Q: The target is a nucleotidyltransferase from an Acidimicrobiales bacterium, and the starting binder is a nanobody.
Target sequence: MSRIDAQKAQLQKARDFLDRILNSEENEIQRAAAIQAFEVGFELAWKYLKNLVEENGTLVASPKSVFREAAKQGLLESPEVWFDFLIARNNTVHTYIEDLANEVYKFIRISFLDELDKLIRIEI
Starting nanobody sequence: QVQLQESGGGLVQPGGSLRLSCAASGTFSKYFRVGWYRQAPGKERELVASIINGREINYAESVEGRFTISRDNVKNTLYLQMNSLKPEDTAMYYCRDGLSRSWGQGTQVTVSS

Modelled complex:
Amino acid sequence: MSRIDAQKAQLQKARDFLDRILNSEENEIQRAAAIQAFEVGFELAWKYLKNLVEENGTLVASPKSVFREAAKQGLLESPEVWFDFLIARNNTVHTYIEDLANEVYKFIRISFLDELDKLIRIEI
Amino acid sequence: QVQLQESGGGLVQPGGSLRLSCAASGTFSKYFRVGWYRQAPGKERELVASIINGREINYAESVEGRFTISRDNVKNTLYLQMNSLKPEDTAMYYCRDGLSRSWGQGTQVTVSS
């Protein structure tokens, strides 16, 4: 199993775990678990994209640069949703604020599984 | 789901001004990106101006100093004041709520001499 295949498998596991959380009863604990699973999924996703981008010879150091370069290479249709996930990820340290936690949870529920599925479907 | 309605576009001469408005059927996000995008014919949609976390304002280099984004949380409305308009600003302008990932129908801005 290649390094990239191993990362894809990890990303698939993180995606499936988040999916199970999102399909459980909604409450304060379930929302907290979803946010934590999102943090893990985001880290795995951007590092997977970093690896794919760098296979083509371009070195990138930050999540923003990874998302821009991934879009240039056609690995993403647009970097914009991943810039928004980065905003969400940066805000997870403040999810003790109820309104913020609710917005982060909503964004995860609407968007994140679908975007992870797009990454997992990238053919190498 | 969330409906966004842009208004305020039109035909204007170079150097003119327009003020775009965007009304949302729900509340704009407090913490995520809300912003204005534009798309000229045959080009990709590009970010023009955004507000993140209610306070971090970003502009495209091509519009900085000429355009001003603002929001009114009471009216739940996003604005774009466009001054010193140039022909290159001609495009369909869209507002977006990054939380819901909603787009509006757009409002046309045409700058021609």
Every structure and every verdict on binding here is computed; none of it was measured at the bench. Trial 1 is Phe32 to Leu, in CDR1, counting residues sequentially along the chain. Phe32 packs against the target's Ala88, Glu103, Val104 and Phe107. Could you give me your best estimate of whether this substitution strengthens, weakens or preserves binding?

A: Strengthens, by this estimate, and plainly, so Leu32 joins the incumbent. Leu32 still packs on the target's Ala88 and Phe107 but gives up Glu103 and Val104. Nearby, the binder's Arg33 gains a salt bridge and a side-chain hydrogen bond to Glu80, and the backbone of Tyr31 bonds to Asn91. Leu99 and Arg101 each lose a contact. A likely reason is that leucine stays greasy where grease is needed while taking up less room than phenylalanine.

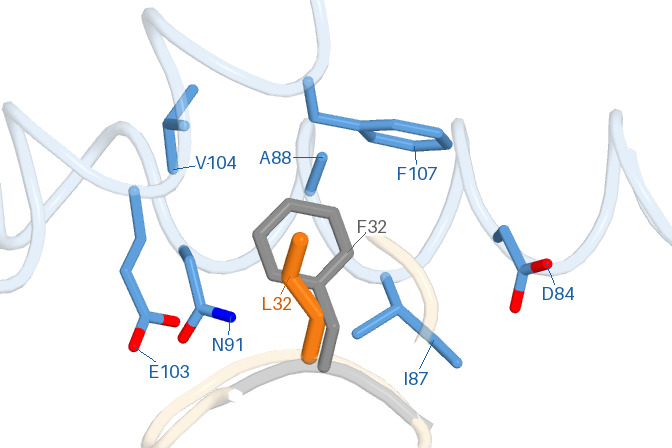
Phe32 to Leu, with the old side chain in gray, the new one in orange and target residues including Ala88, Glu103 and Phe107 in blue. Here and below, any dashes link polar atoms that lie close in one sampled model; the text goes by what most predictions agree on, which may be fewer bonds.

Q: Trial 2 is Tyr31 to Asn, next door in CDR1. In the incumbent, Tyr31 lies against the target's Asp99, Leu100 and Glu103, and its backbone hydrogen-bonds to Asn91 and Glu103. Before I put it on the order sheet, tell me: is it predicted to hurt binding?

A: Yes, predicted binding suffers, so the incumbent keeps Tyr31. Asn31 holds both backbone bonds and adds a side-chain hydrogen bond to Glu103, but it no longer packs on Asp99. Elsewhere, the binder's Asn53 gains a bond to the target's Asn91 while Ser29 loses its bond to Glu103. Asparagine is smaller and has no aromatic ring, so it probably covers this surface less well.

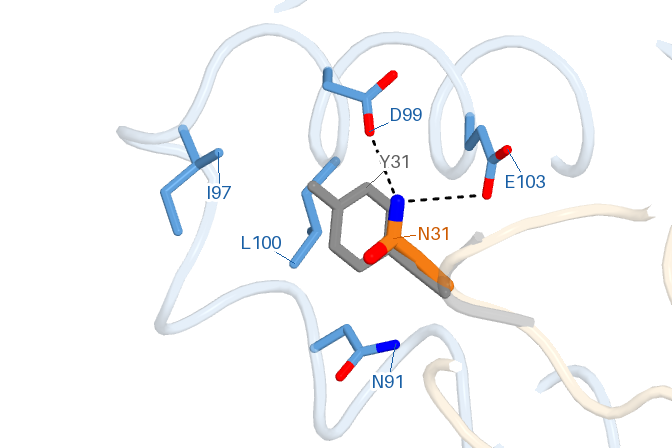
Tyr31 to Asn, beside the target's Asn91, Asp99, Leu100 and Glu103.

Q: Trial 3 makes two substitutions at once: Arg33 to Thr in CDR1 and Ile52 to Val in CDR2. Arg33 forms salt bridges with the target's Glu80 and Asp84, bonds through its side chain to the backbone of Glu80, and packs on Ile87. Ile52 also packs on Ile87. Would the pair hurt how this binder is predicted to stick to the target?

A: No, it should help, by a plain margin in the prediction, and both changes enter the incumbent. Thr33 now hydrogen-bonds to Asp84 through both its side chain and its backbone, and Val52 stays on Ile87. The binder's Tyr31 gains a side-chain bond to Asp99, the backbone of Leu32 bonds to Glu103, and Leu99 trades Lys106 for Glu103. Thr33 is still polar enough to serve Asp84, which may be why losing arginine's charge is tolerated. The two changes came together, so neither can claim the gain.

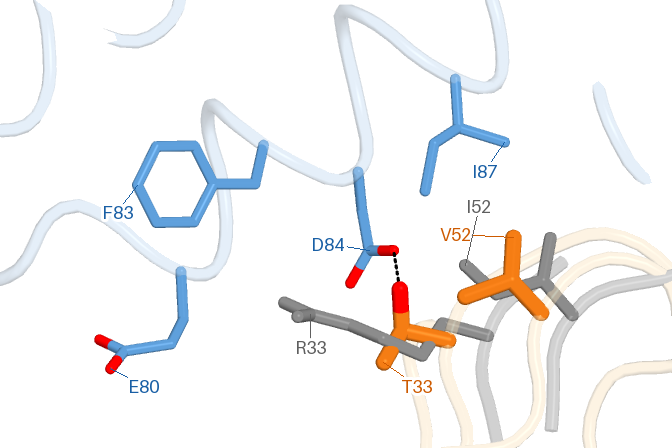
Arg33 to Thr and Ile52 to Val, near the target's Glu80, Asp84 and Ile87.

Q: Trial 4 returns to position 31 with Tyr31 to Pro. Tyr31 now hydrogen-bonds to the target's Asp99, packs on Asp99, Leu100 and Glu103, and bonds through its backbone to Glu103. Your best estimate: does predicted binding get stronger, get weaker or hold?

A: It weakens, by this estimate, and by a large margin. The incumbent stands. The model cannot settle on a reliable placement for the variant, so there are no new contacts to describe. Proline brings no aromatic ring to replace tyrosine's, and its rigid shape may not suit this loop.

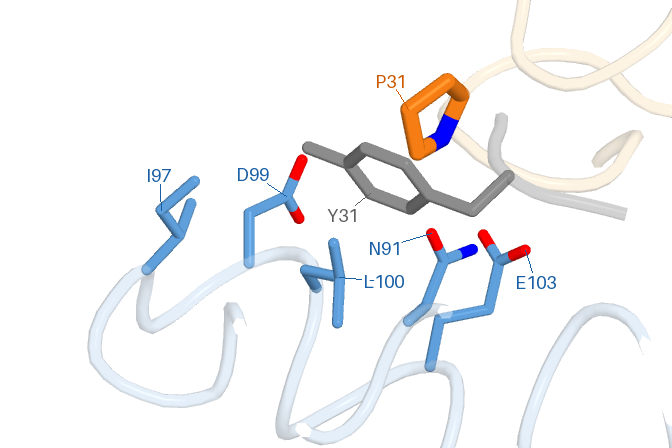
Tyr31 to Pro, laid onto the earlier design's pose, with the target's Asp99, Leu100 and Glu103.

Q: Trial 5 is Arg101 to Gln, in CDR3. In the incumbent, Arg101 forms a salt bridge with the target's Asp114, packs on Ile110 and bonds through its side chain to that residue's backbone. Before this goes on the order sheet: is it expected to hurt binding?

A: No, it is actually expected to help, again plainly, so Gln101 is carried forward. Gln101 packs on the target's Val81 and Phe107 and hydrogen-bonds to Asp84, leaving Ile110 and Asp114 behind. Around it, the binder's Arg45 gains a salt bridge with Glu80, Arg96 a side-chain bond to the backbone of Glu80, and Leu99 a contact with Lys106. Glutamine is shorter and uncharged yet still polar, which probably suits a spot that offers both greasy surface and an acid.

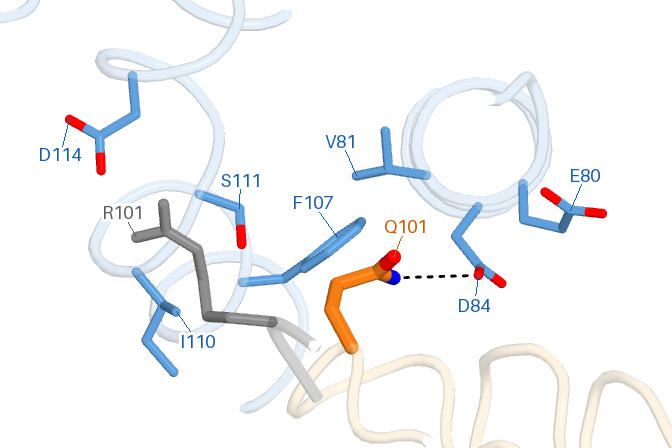
Arg101 to Gln, with the target's Val81, Asp84, Phe107, Ile110 and Asp114.

Q: Trial 6 pairs Gly98 to Ala with Leu99 to Phe, both in CDR3. Gly98 only grazes the target's Asp84 and Phe107, while Leu99 packs on Glu103, Lys106 and Phe107. Would this pair hurt the predicted binding?

A: Yes, it's predicted to hurt, and the incumbent is unchanged. Locally the contacts grow: Ala98 packs on Asp84, and Phe99 keeps all of leucine's partners and adds Ile110. But the binder's Arg45 and Arg96 lose their bonds to Glu80, and Gln101 comes off Val81. The added bulk may push neighboring residues out of place, though the trial can't say which substitution is responsible.

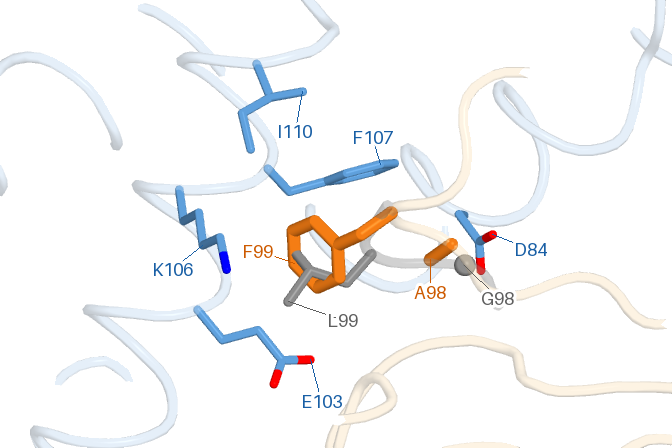
Gly98 to Ala and Leu99 to Phe, near the target's Asp84, Phe107 and Ile110.

Q: Trial 7 combines Tyr31 to Gln with Leu99 to Asp. Tyr31 packs on the target's Asp99, Leu100 and Glu103, with a side-chain bond to Asp99 and a backbone bond to Glu103. Leu99 sits on Glu103, Lys106 and Phe107. Does the estimate have binding strengthened, weakened or preserved?

A: Weakened, by this estimate, and severely, so neither change is kept. No trustworthy position emerges for either new side chain. Aspartate swaps a greasy contact for a negative charge close to the target's Glu103, which is a plausible problem, but losing the aromatic ring at 31 could matter as much.

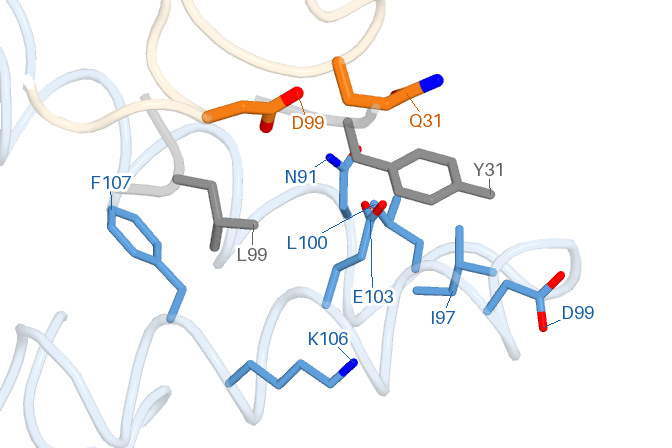
Tyr31 to Gln and Leu99 to Asp, with the target's Asp99, Glu103, Lys106 and Phe107.

Q: Trial 8 is Ser29 to His in CDR1 together with Gln101 to Ile in CDR3. Ser29 hydrogen-bonds to the target's Glu103. Gln101 packs on Val81 and Phe107 and bonds to Asp84. Before I order it, does the prediction say it hurts binding?

A: Yes, predicted binding suffers badly, and the incumbent holds. The variant has no dependable modelled pose. Isoleucine's side chain cannot hydrogen-bond to Asp84 as glutamine's does, which may contribute, but the histidine arrived alongside it and the two effects can't be separated.

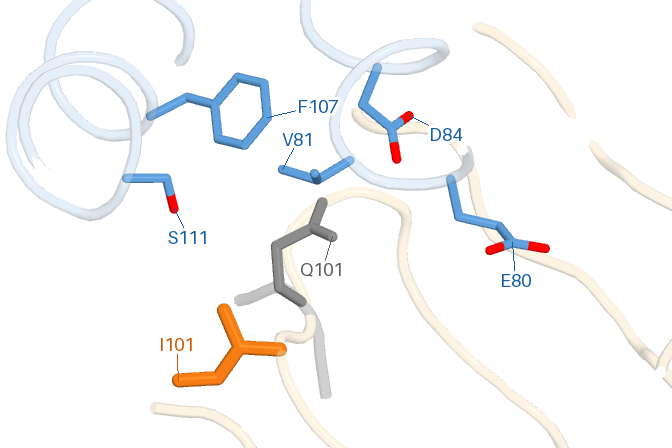
Gln101 to Ile, laid onto the earlier design's pose, with the target's Val81, Asp84 and Phe107.

Q: Trial 9 puts in two tyrosines: Thr33 to Tyr and Arg96 to Tyr. Thr33 bonds to the target's Asp84 through side chain and backbone. Arg96, in CDR3, forms a salt bridge with Asp84, packs on Glu80 and bonds through its side chain to the backbone of Glu80. Would that hurt how the binder is predicted to stick?

A: Yes, it's predicted to hurt a great deal, and both original residues stay. The model finds no convincing arrangement for either tyrosine. Tyrosine lacks arginine's positive charge, a likely loss beside two acids, and it is much bulkier than threonine. Which change does more damage is unknown.

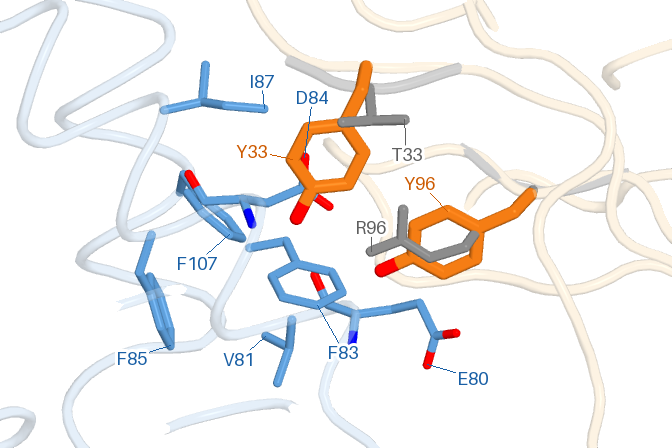
Arg96 to Tyr and Thr33 to Tyr, laid onto the earlier design's pose, around the target's Glu80 and Asp84.

Q: Trial 10 is Leu99 to Tyr on its own. Leu99 rests on the target's Glu103, Lys106 and Phe107. By your best estimate, is binding stronger, weaker or preserved?

A: Weaker, by this estimate, so Leu99 stays in the incumbent. Tyr99 keeps all three contacts and adds Ile110, yet the binder's Gln101 loses its hydrogen bond to Asp84. The larger side chain may be crowding its neighbor; more contact at one position doesn't guarantee a better prediction overall.

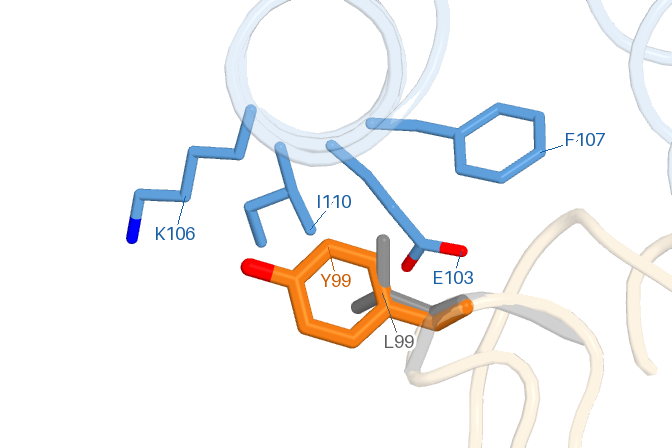
Leu99 to Tyr, against the target's Glu103, Lys106, Phe107 and Ile110.

Q: Trial 11 is Val52 to Arg, in CDR2. Val52 packs on the target's Ile87. Before it reaches the order sheet, is it predicted to hurt binding?

A: Yes, predicted binding suffers, and Val52 remains. Arg52 still touches Ile87, but its positive charge lies close to the target's Lys64, which is also positive, and that repulsion is a likely cost. Leu32 picks up Asp84 and Tyr37 bonds to Glu80, while Arg45, Arg96 and Trp103 of the binder all lose contacts with Glu80.

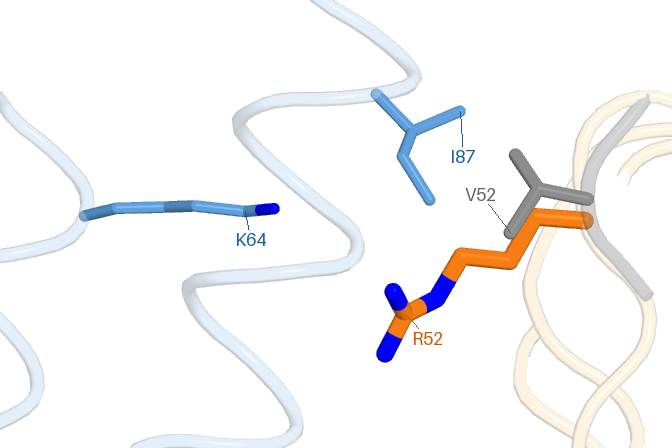
Val52 to Arg, between the target's Lys64 and Ile87.

Q: Trial 12 joins Val52 to Tyr with Leu99 to Asp. Val52 covers the target's Ile87, and Leu99 covers Glu103, Lys106 and Phe107. Would this combination hurt the predicted binding?

A: Yes, and the predicted harm is large. The incumbent stays put. Neither new residue gets a reliable modelled position. As in trial 7, aspartate puts a negative charge near Glu103 in place of a greasy side chain, a plausible cause, though the tyrosine at 52 may share the blame.

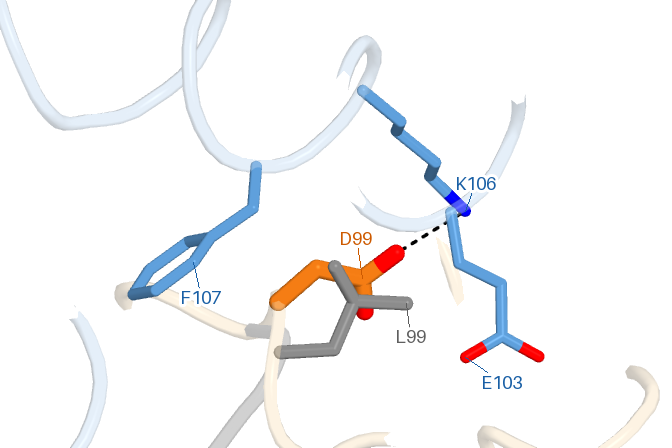
Leu99 to Asp, with the target's Glu103, Lys106 and Phe107.

Q: Trial 13 is Gly98 to Val, alone. Gly98 makes only glancing contact with the target's Asp84 and Phe107. Does your estimate strengthen, weaken or preserve binding?

A: It weakens it, by a wide margin in the prediction, so glycine stays. The model gives no firm pose to read contacts from. Valine is far bulkier than glycine, and this tight point in CDR3 probably has little space for a side chain.

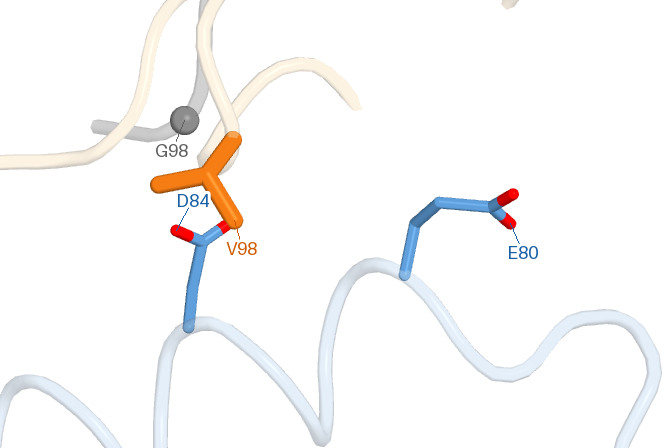
Gly98 to Val, laid onto the earlier design's pose, near the target's Glu80 and Asp84.

Q: Trial 14 is Tyr31 to Asp. Tyr31 has its side-chain bond to the target's Asp99, its packing on Asp99, Leu100 and Glu103, and its backbone bond to Glu103. Before I order it, is binding expected to suffer?

A: Yes, and heavily, by prediction; the incumbent keeps Tyr31. Asp31 retains the backbone bond to Glu103 but loses the packing. It also sets a negative charge near that same glutamate, where repulsion is likely. The binder's Lys30 loses its salt bridge with Asp99, and Leu32 its backbone bond to Glu103.

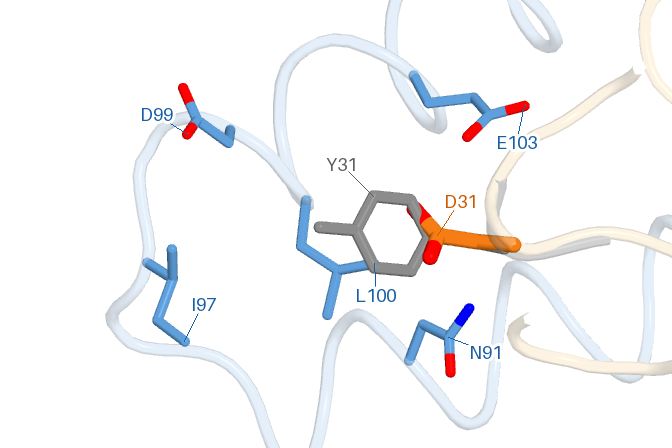
Tyr31 to Asp, close to the target's Asp99, Leu100 and Glu103.

Q: Trial 15 is Leu32 to Ser. Leu32 packs on the target's Ile87, Ala88 and Phe107, and its backbone bonds to Glu103. Would that swap hurt the predicted binding?

A: Yes, it's predicted to hurt badly, and Leu32 stays. The variant never docks convincingly in the model. Serine is small and polar, so it probably can't replace leucine against those three greasy residues.

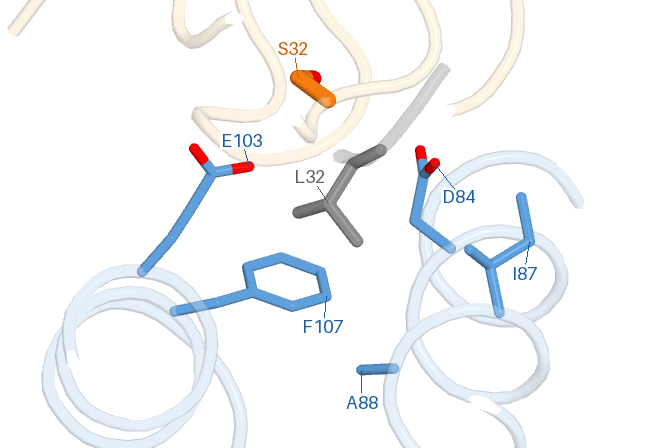
Leu32 to Ser, laid onto the earlier design's pose, with the target's Ile87, Ala88 and Phe107.

Q: Trial 16 is Val52 to Gly, which removes the side chain that packs on the target's Ile87. Is predicted binding stronger, weaker or unchanged?

A: Weaker, by this estimate, and the incumbent is unchanged. Gly52 has no lasting contact with the target. Leu32 gains Asp84, but Ser29 loses its bond to Glu103. Leaving Ile87 without its greasy partner is the likely cost.

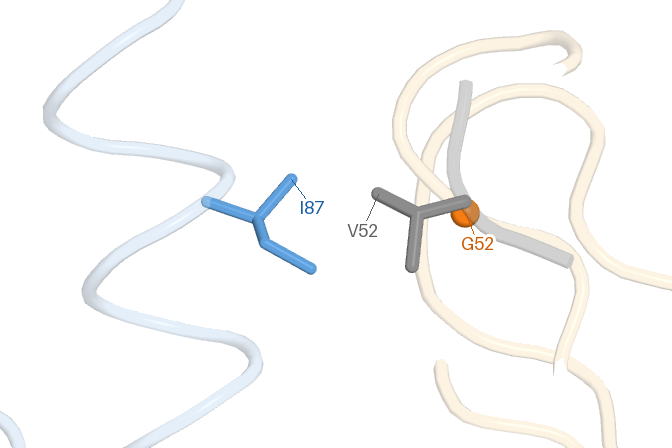
Val52 to Gly, facing the target's Ile87.

Q: Trial 17 is Tyr31 to Phe, which keeps the ring and drops the hydroxyl that bonds to the target's Asp99. The old residue also packs on Asp99, Leu100 and Glu103 and has a backbone bond to Glu103. Before it goes on the order sheet, is it predicted to hurt binding?

A: No, it's essentially neutral by prediction, and the incumbent keeps tyrosine. Phe31 retains all the packing and the backbone bond, losing only the side-chain bond to Asp99. The ring therefore seems to matter more here than the hydroxyl.

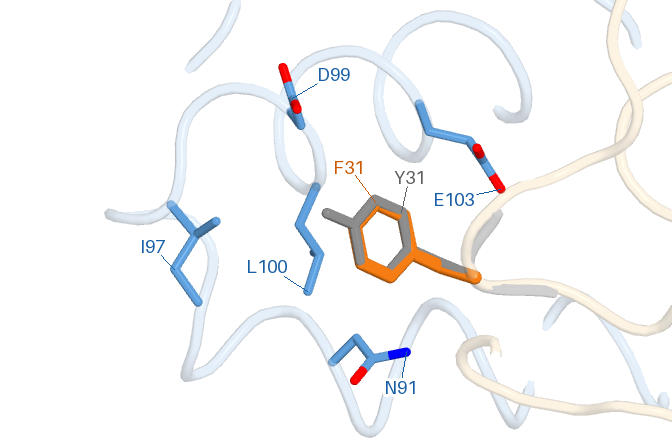
Tyr31 to Phe, with the target's Asp99, Leu100 and Glu103.

Q: Which design ends up on top, and what does it look like?

A: The best is the incumbent set in trial 5, carrying Phe32 to Leu, Arg33 to Thr, Ile52 to Val and Arg101 to Gln. It is predicted to bind far better than the starting nanobody.
Final sequence: QVQLQESGGGLVQPGGSLRLSCAASGTFSKYLTVGWYRQAPGKERELVASIVNGREINYAESVEGRFTISRDNVKNTLYLQMNSLKPEDTAMYYCRDGLSQSWGQGTQVTVSS

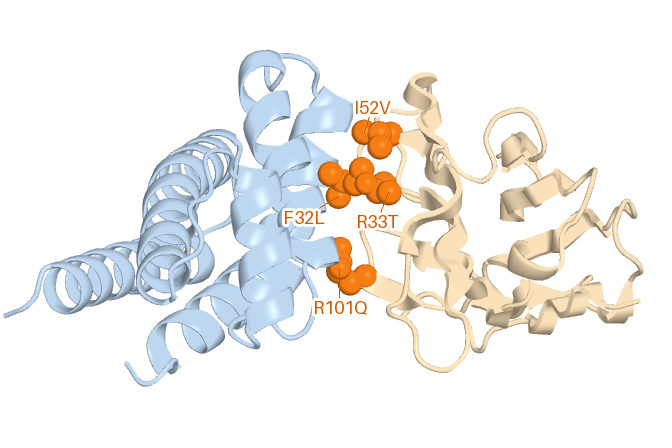
The whole final complex, with the target in pale blue, the binder in pale orange and the side chains that differ from the start as orange spheres.

Q: So what does this target want from a binder?

A: The predictions favor a binder that matches a surface where acids (Glu80, Asp84, Asp99, Glu103) sit among greasy residues (Val81, Ile87, Ala88, Phe107). In CDR1, position 31 wants an aromatic ring: Tyr and Phe come out level, Asn is worse, and Pro and Asp are far worse. Position 32 wants a mid-sized greasy side chain, with Leu ahead of Phe and Ser a poor choice. Thr suits position 33, though it was tested only alongside the change at 52.

In CDR2, position 52 favors a modest greasy residue such as Val over Gly or Arg; whether Val itself beats Ile was never isolated. In CDR3, keep Gly98, since Val there is heavily penalized. Leu99 is favored over the larger Tyr, and Phe fared no better in its pairing. Asp at 99 appeared in two poor pairs, so it looks risky but unproven. Gln101 is favored over Arg. Positive charge at Lys30, Arg45 and Arg96 faces the target's acids and looks worth keeping, though only Arg96 was ever changed, and then with a partner.

What to avoid, by these predictions, is negative charge near Glu103, positive charge near Lys64, and extra bulk in CDR3 that gains a contact while costing its neighbors theirs.